# Minibinder mutations against an RNA-binding S4 domain-containing protein

The target was an RNA-binding S4 domain-containing protein from a candidate division Zixibacteria bacterium.

Target sequence: MRIDDYLSTVFLIKRRTVAKDWIQAGKVRLNGGRTKPGHDVNAGDLIEIYYKNHKLKVEVLEVPGKSIPKAQAENYYKPIEDLEV

Starting binder sequence: HHLSREEKIRIAIEIARSLVEEARRGRVRTLEQVARFLNAIDELLDLGRIPAERIFEFYDYLRRNGRRIGASDDTLRDAEDQREKVRAFLEA

Modelled complex:
């Protein structure tokens, strides 16, 4: 699954178009490096997301095969860091 | 996760109105703010509740400023599609 698709599917960045823009702006890192919207995500990957007021780092636990309920989204990743400003 | 329908509506309206006011003051400068607005309006459309027409000012601001904020053509098209859904809802 593409990282832009993953971020929207697990509700980390709800709109896929916005997720693509976030990644292209360099506000998403994959395994410590800059990434592209089309890069595949695998279980065990580390994703960093830079918001205005905080940084979120998650470990990918599972890649969903299809759309999922929002209530189940937290089953797919584990927060590692959530640093507020 | 225990929010009632009416609480969800009230919160989403507050978010949308706050972001319209930020846009009027030229303070919408991040993709996070754009995302929060679009998500709030999505929720209001799902719940069948749209606030007054002032929200169209956010779309006008985004049309003028969205590329500077980092919104792609695809994101701007998504915003225009949402604007059309809002307009259709209000005319029904």
């Amino acid at each position: 699954m593409r990282i832009d698709d993953y971020l929207s599917t697990v509700f980390l960045i709800k709109r896929r178009t916005v997720a693509k823009d976030w990644i292209q702006a360099g506000k998403v890192r994959l395994n410590g490096g800059r990434t592209k919207p089309g890069h595949d995500v695998n279980a065990g990957d580390l994703i960093e997301i830079y918001y205005k007021n905080h940084k979120l780092k998650v470990e990918v636990l599972e890649v969903p095969g299809k759309s999922i309920p929002k209530a189940q989204a937290e089953n797919y990743y584990k927060p590692i860091e959530d640093l507020e400003v | 996760h225990h929010l009632s329908r009416e609480e969800k509506i009230r919160i989403a309206i507050e978010i949308a109105r706050s972001l319209v006011e930020e846009a009027r003051r030229g303070r919408v400068r991040t993709l996070e703010q754009v995302a929060r607005f679009l998500n709030a309006i999505d929720e209001l459309l799902d719940l069948g509740r749209i606030p007054a027409e002032r929200i169209f000012e956010f779309y006008d601001y985004l049309r003028r400023n969205g590329r500077r904020i980092g919104a792609s053509d695809d994101t701007l098209r998504d915003a225009e599609d949402q604007r059309e859904k809002v307009r259709a809802f209000l005319e029904a």

All structures and binding outcomes here are computed predictions, with no experimental measurements behind them.

## Contacts along binder helices 2 and 4

The mutant with D to W at position 42, set against the starting design, was predicted to be a much weaker binder. D42, in helix 2, had formed salt bridges with target K14 and R15, and the mutant had no reliable bound pose. A bulky, neutral indole cannot pair with these positive charges as a carboxylate does, which probably contributed.

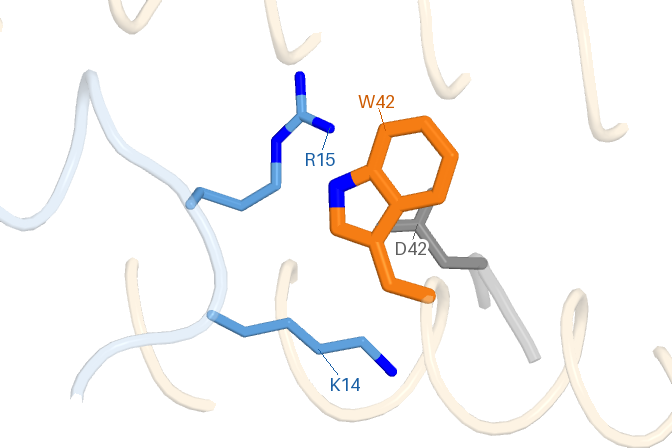
D to W at binder position 42 beside target K14 and R15, with the old side chain gray, the new one orange and target residues blue. Throughout, dashed lines are the polar contacts of just the one model drawn; some don't hold up in repeat predictions, and the text doesn't count them.

Predicted binding deteriorated sharply after L to A at position 31. L31, also in helix 2, had rested against target D21 and W22. With alanine the complex could not be modelled with confidence, suggesting that a methyl group was too small to supply the nonpolar contact needed beside the tryptophan.

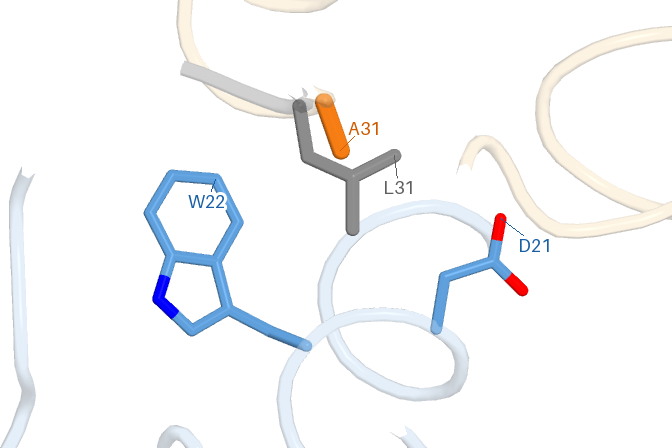
L to A at binder position 31, overlaid on the earlier pose, with target D21 and W22.

Combining L to M at position 38 with D to A at position 78 was predicted to make binding far looser. L38 in helix 2 had packed against target R15, while D78 in helix 4 had formed a salt bridge with R15 and both hydrogen-bonded to and touched target T17. No dependable pose emerged. Alanine cannot make those polar bonds, but the methionine may also have contributed.

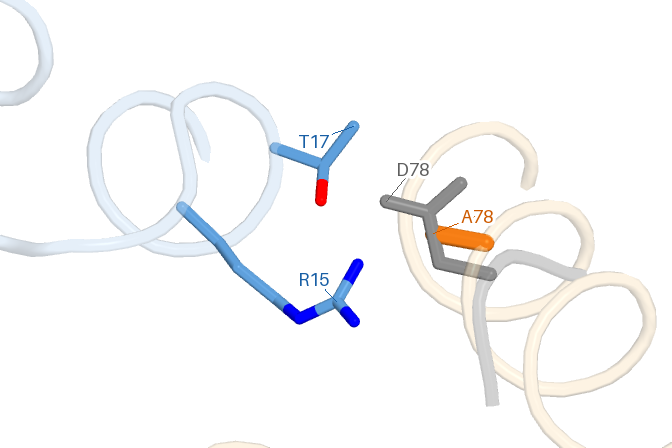
D to A at binder position 78, with target R15 and T17.

## Loop position 71 and the neighborhood of target W22

With A to L at position 71, predicted binding rose. This loop residue only grazed target D21, both as alanine and as leucine, so the contacts did not explain the gain. The L71 mutant became the incumbent, the design on which subsequent mutations were made.

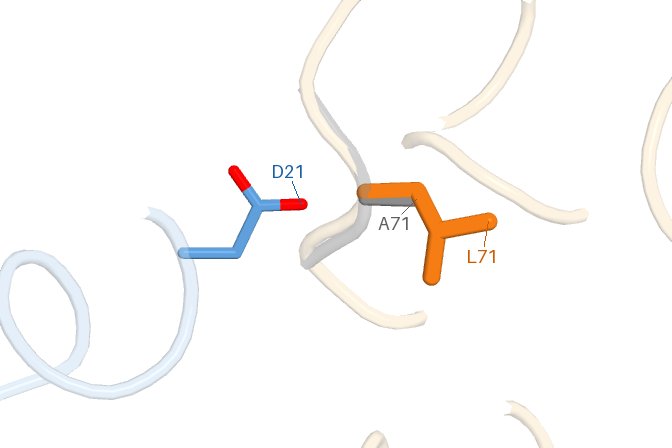
A to L at binder position 71, with target D21.

The mutant carrying E to I at position 32 and L to M at position 71 was a much weaker predicted binder than the incumbent. E32 in helix 2 had lain against target W22 and Y51 and hydrogen-bonded to the backbone of target K52, whereas L71 hardly reached the target. The pose became uncertain. Isoleucine has no side-chain group for hydrogen bonding, a plausible cause, though the two mutations were not separated.

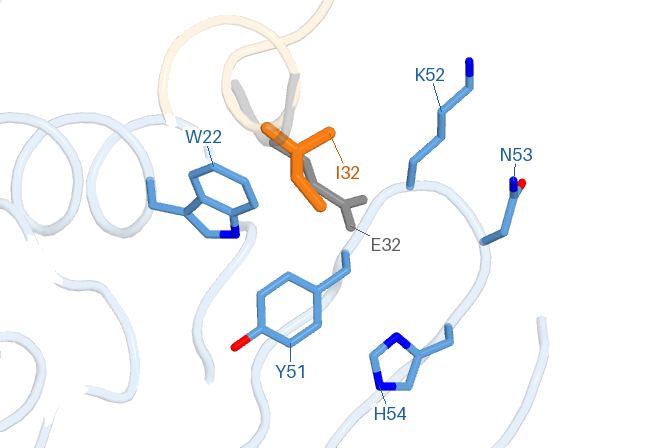
E to I at binder position 32, with target W22, Y51, K52, N53 and H54.

Modelled binding deteriorated greatly after E to K at position 32 alone. Lysine kept the packing against target W22 and Y51 but lost the hydrogen bond to the K52 backbone. Packing alone therefore appeared insufficient here, and a positive charge near target K52 may have added a penalty.

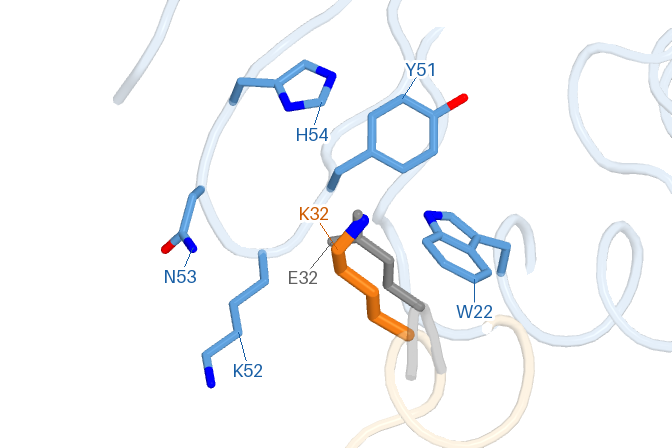
E to K at binder position 32, with target W22, Y51, K52, N53 and H54.

L to R at position 38, together with D to E at position 78, left computed binding far looser than the incumbent's. Both original residues had contacted target R15, and the mutant could not be placed reliably. The new arginine may have repelled R15, or the longer glutamate may have fitted poorly between target R15 and T17 despite keeping the charge.

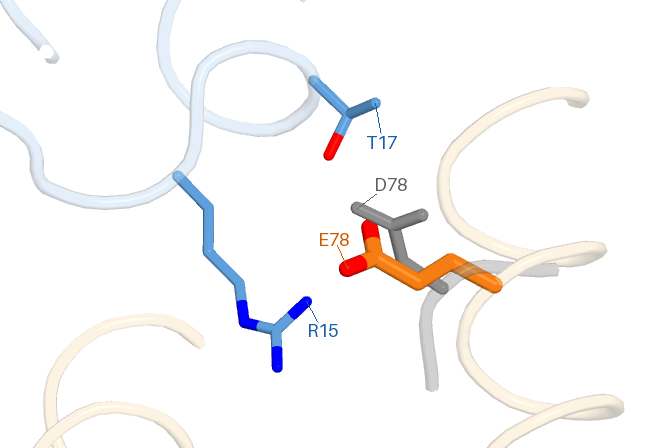
D to E at binder position 78, overlaid on the earlier pose, with target R15 and T17.

With E to Q at position 32 and T to I at position 75, predicted binding fell steeply. T75 in helix 4 had hydrogen-bonded to target D21 and the backbone of target T17, which requires the hydroxyl that isoleucine lacks. The binder shifted, and neither new residue kept a stable contact. Binder L31 left target D21 and W22, and binder N39 traded its packing on target K14 for a hydrogen bond to R15. New salt bridges, from binder D46 to target K70 and binder D74 to target R16, evidently did not compensate.

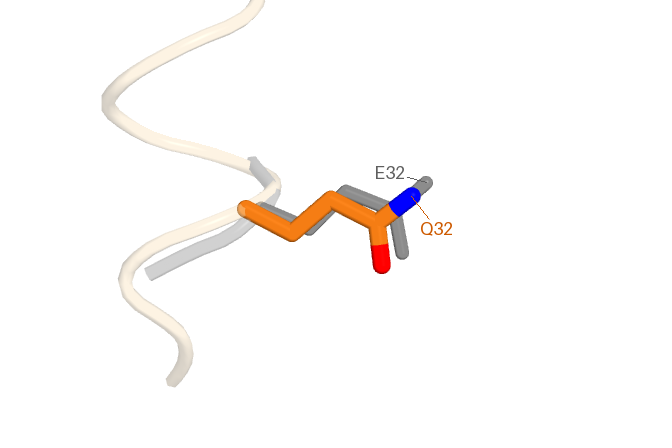
E to Q at binder position 32, with the old binder overlaid on the new pose and no target residue near enough to draw.

## Position 31 and the target's T17–A25 helix

The mutant with L to N at position 31, compared with the incumbent, was predicted to bind much more weakly. Leucine's packing against target D21 and W22 gave way to an unresolved pose. Asparagine is closer to leucine in size than alanine is, but polar, suggesting that the site needed hydrophobic character as well as bulk.

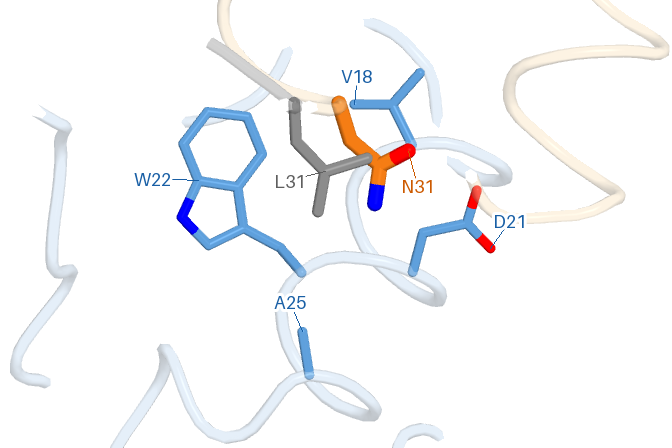
L to N at binder position 31, overlaid on the earlier pose, with target V18, D21, W22 and A25.

Predicted binding improved after L to I at position 31. Isoleucine packed against the same target residues, D21 and W22. It retains leucine's size and hydrophobicity but branches nearer the backbone, which may have given a closer fit, although the unchanged contacts could not confirm this. The new incumbent carried I31 and L71.

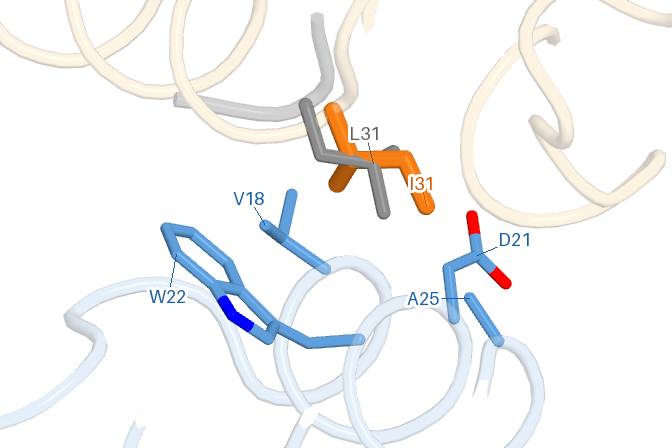
L to I at binder position 31, with target V18, D21, W22 and A25.

Pairing I to H at position 31 with Q to M at position 82 was expected to loosen binding greatly. I31 had packed against target D21 and W22, while Q82 in helix 4 had only brushed target R15. No trustworthy pose remained. Given the earlier results at position 31, the flat, polar imidazole was the likelier cause, but it was not tested alone.

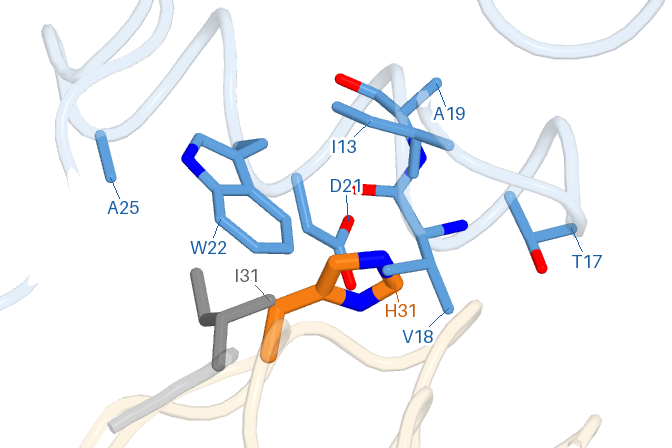
I to H at binder position 31, overlaid on the earlier pose, with nearby target residues including V18, D21, W22 and A25.

With T to D at position 75 and Q to L at position 82, computed binding fell a long way, and the binder had no well-defined placement. Aspartate would replace the hydroxyl that bonded to target D21 and the T17 backbone with a negative charge beside the acidic D21. This seemed more disruptive than altering the marginal contact of Q82 with target R15, though neither mutation was isolated.

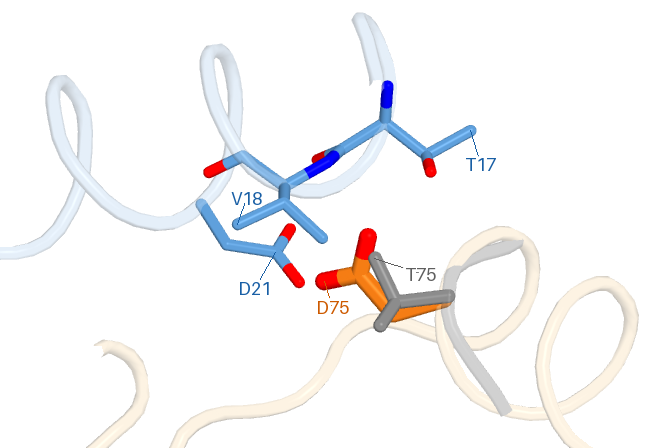
T to D at binder position 75, overlaid on the earlier pose, with target T17, V18 and D21.

## Polar positions on helices 2 and 4

The mutant with E to D at position 32 and T to I at position 75 was expected to be a far weaker binder than the incumbent. It yielded no reliable complex. The shorter aspartate may have missed the target K52 backbone, but isoleucine again removed the hydroxyl directed at target T17 and D21. Since both this mutant and the Q32 mutant contained I75, neither showed how its residue at 32 would fare alone.

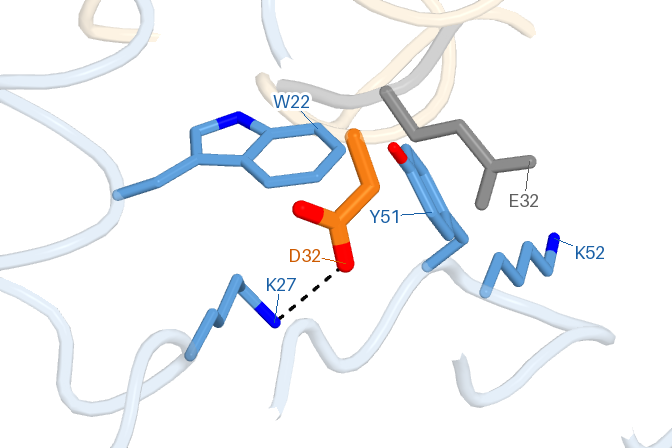
E to D at binder position 32, with target W22, K27, Y51 and K52.

Predicted binding deteriorated markedly after I to E at position 31 and R to K at position 77, and the pose was again uncertain. R77 in helix 4 had made no lasting target contact. Suspicion therefore fell mainly on the glutamate, which would put a charge in place of the nonpolar contact with target W22, next to the like-charged D21.

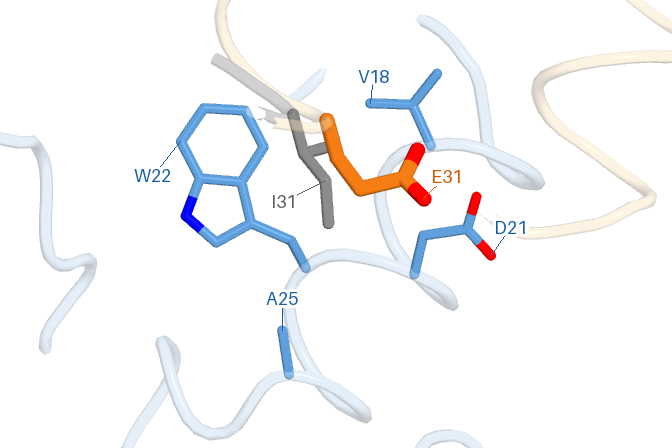
I to E at binder position 31, overlaid on the earlier pose, with target V18, D21, W22 and A25.

The mutant combining E to S at position 32 with N to D at position 39 was predicted to bind more tightly than the incumbent. Serine preserved the packing against target W22 and Y51 and the hydrogen bond to the K52 backbone. D39 in helix 2 packed against target K14, as N39 had. Binder Q33 gained contact with target K52 and binder A35 with target W22, while binder D42 lost its salt bridge to K14.

The small serine may have let helix 2 settle closer, and D39 may have complemented the charge of K14, but the gain could not be assigned to either. Both mutations joined I31 and L71 in the incumbent.

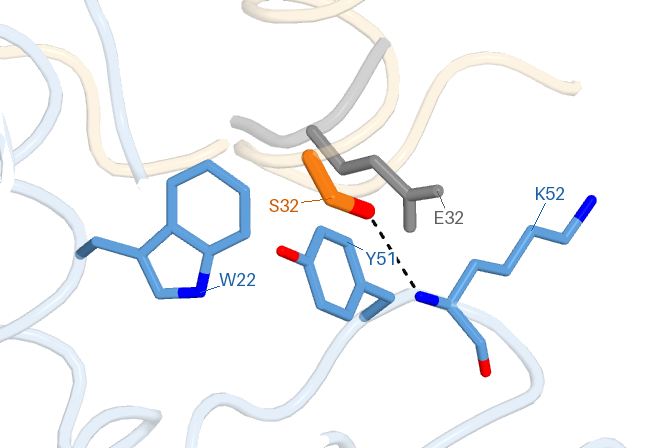
E to S at binder position 32, with target W22, Y51 and K52.

With D to P at position 74, predicted binding stayed about level. Proline packed against target T17 as aspartate had, suggesting that this contact did not need a charge. Proline is also often tolerated near the start of a helix, where this residue sat in helix 4. The incumbent kept D74.

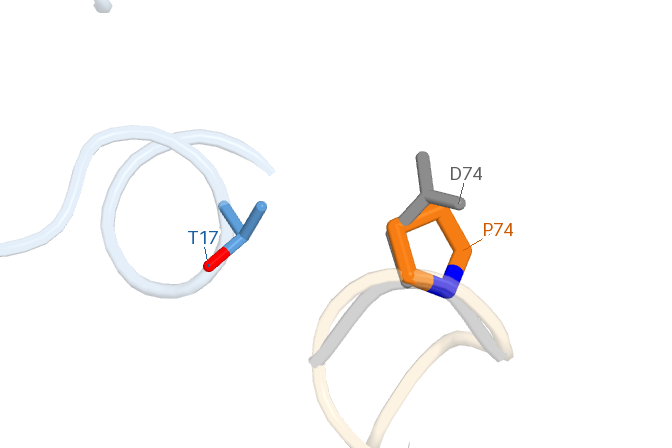
D to P at binder position 74, with target T17.

The mutant with D to H at position 78, set against the incumbent, was a much weaker predicted binder. D78 had linked target R15 and T17 through a salt bridge, hydrogen bonding and packing, whereas H78 gave no credible pose. This single mutation, consistent with the earlier A78 and E78 double mutants, suggested that the site favored a short, negatively charged side chain.

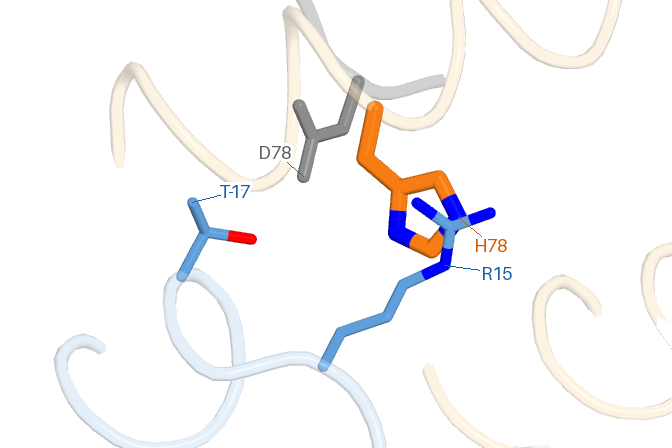
D to H at binder position 78, overlaid on the earlier pose, with target R15 and T17.

## What the target wants from a binder

The best design carried L to I at position 31, E to S at position 32, N to D at position 39 and A to L at position 71. It was predicted to bind far better than the starting design, with a confidently modelled interface.

Final binder sequence: HHLSREEKIRIAIEIARSLVEEARRGRVRTISQVARFLDAIDELLDLGRIPAERIFEFYDYLRRNGRRIGLSDDTLRDAEDQREKVRAFLEA

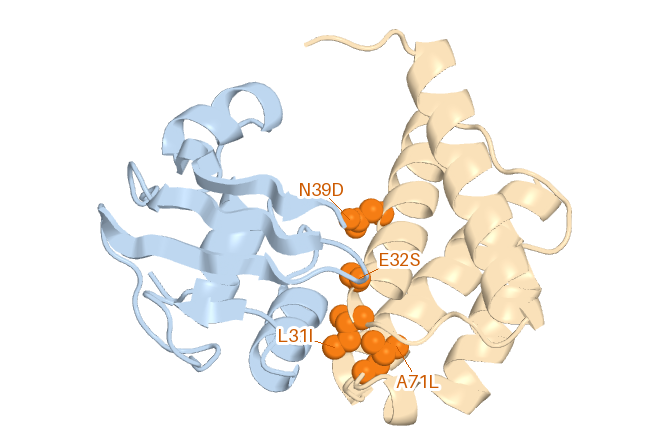
The whole final complex, with the target pale blue, the binder pale orange and side chains that differ from the start as orange spheres.

Around target W22, the predictions favored a branched hydrophobic residue at binder position 31, with isoleucine ahead of leucine. At position 32 they favored a residue that packed against target W22 and Y51 while hydrogen-bonding to the K52 backbone, as glutamate and serine did.

Along target K14 and R15, they favored aspartate at binder positions 42 and 78 and, with less certainty, leucine at 38 and aspartate at 39. Target T17 and D21 were met by hydrogen bonds from binder T75, which was replaced only in double mutants, and D21 also by the unmutated binder S72. Position 74 tolerated proline, and position 71 favored leucine over alanine for no evident reason.

The predictions argued against very small or polar residues at 31, lysine at 32, tryptophan at 42 and histidine at 78. On the weaker evidence of paired mutations, they also argued against an acid at 31, a positive charge at 38 and loss of the hydroxyl at 75.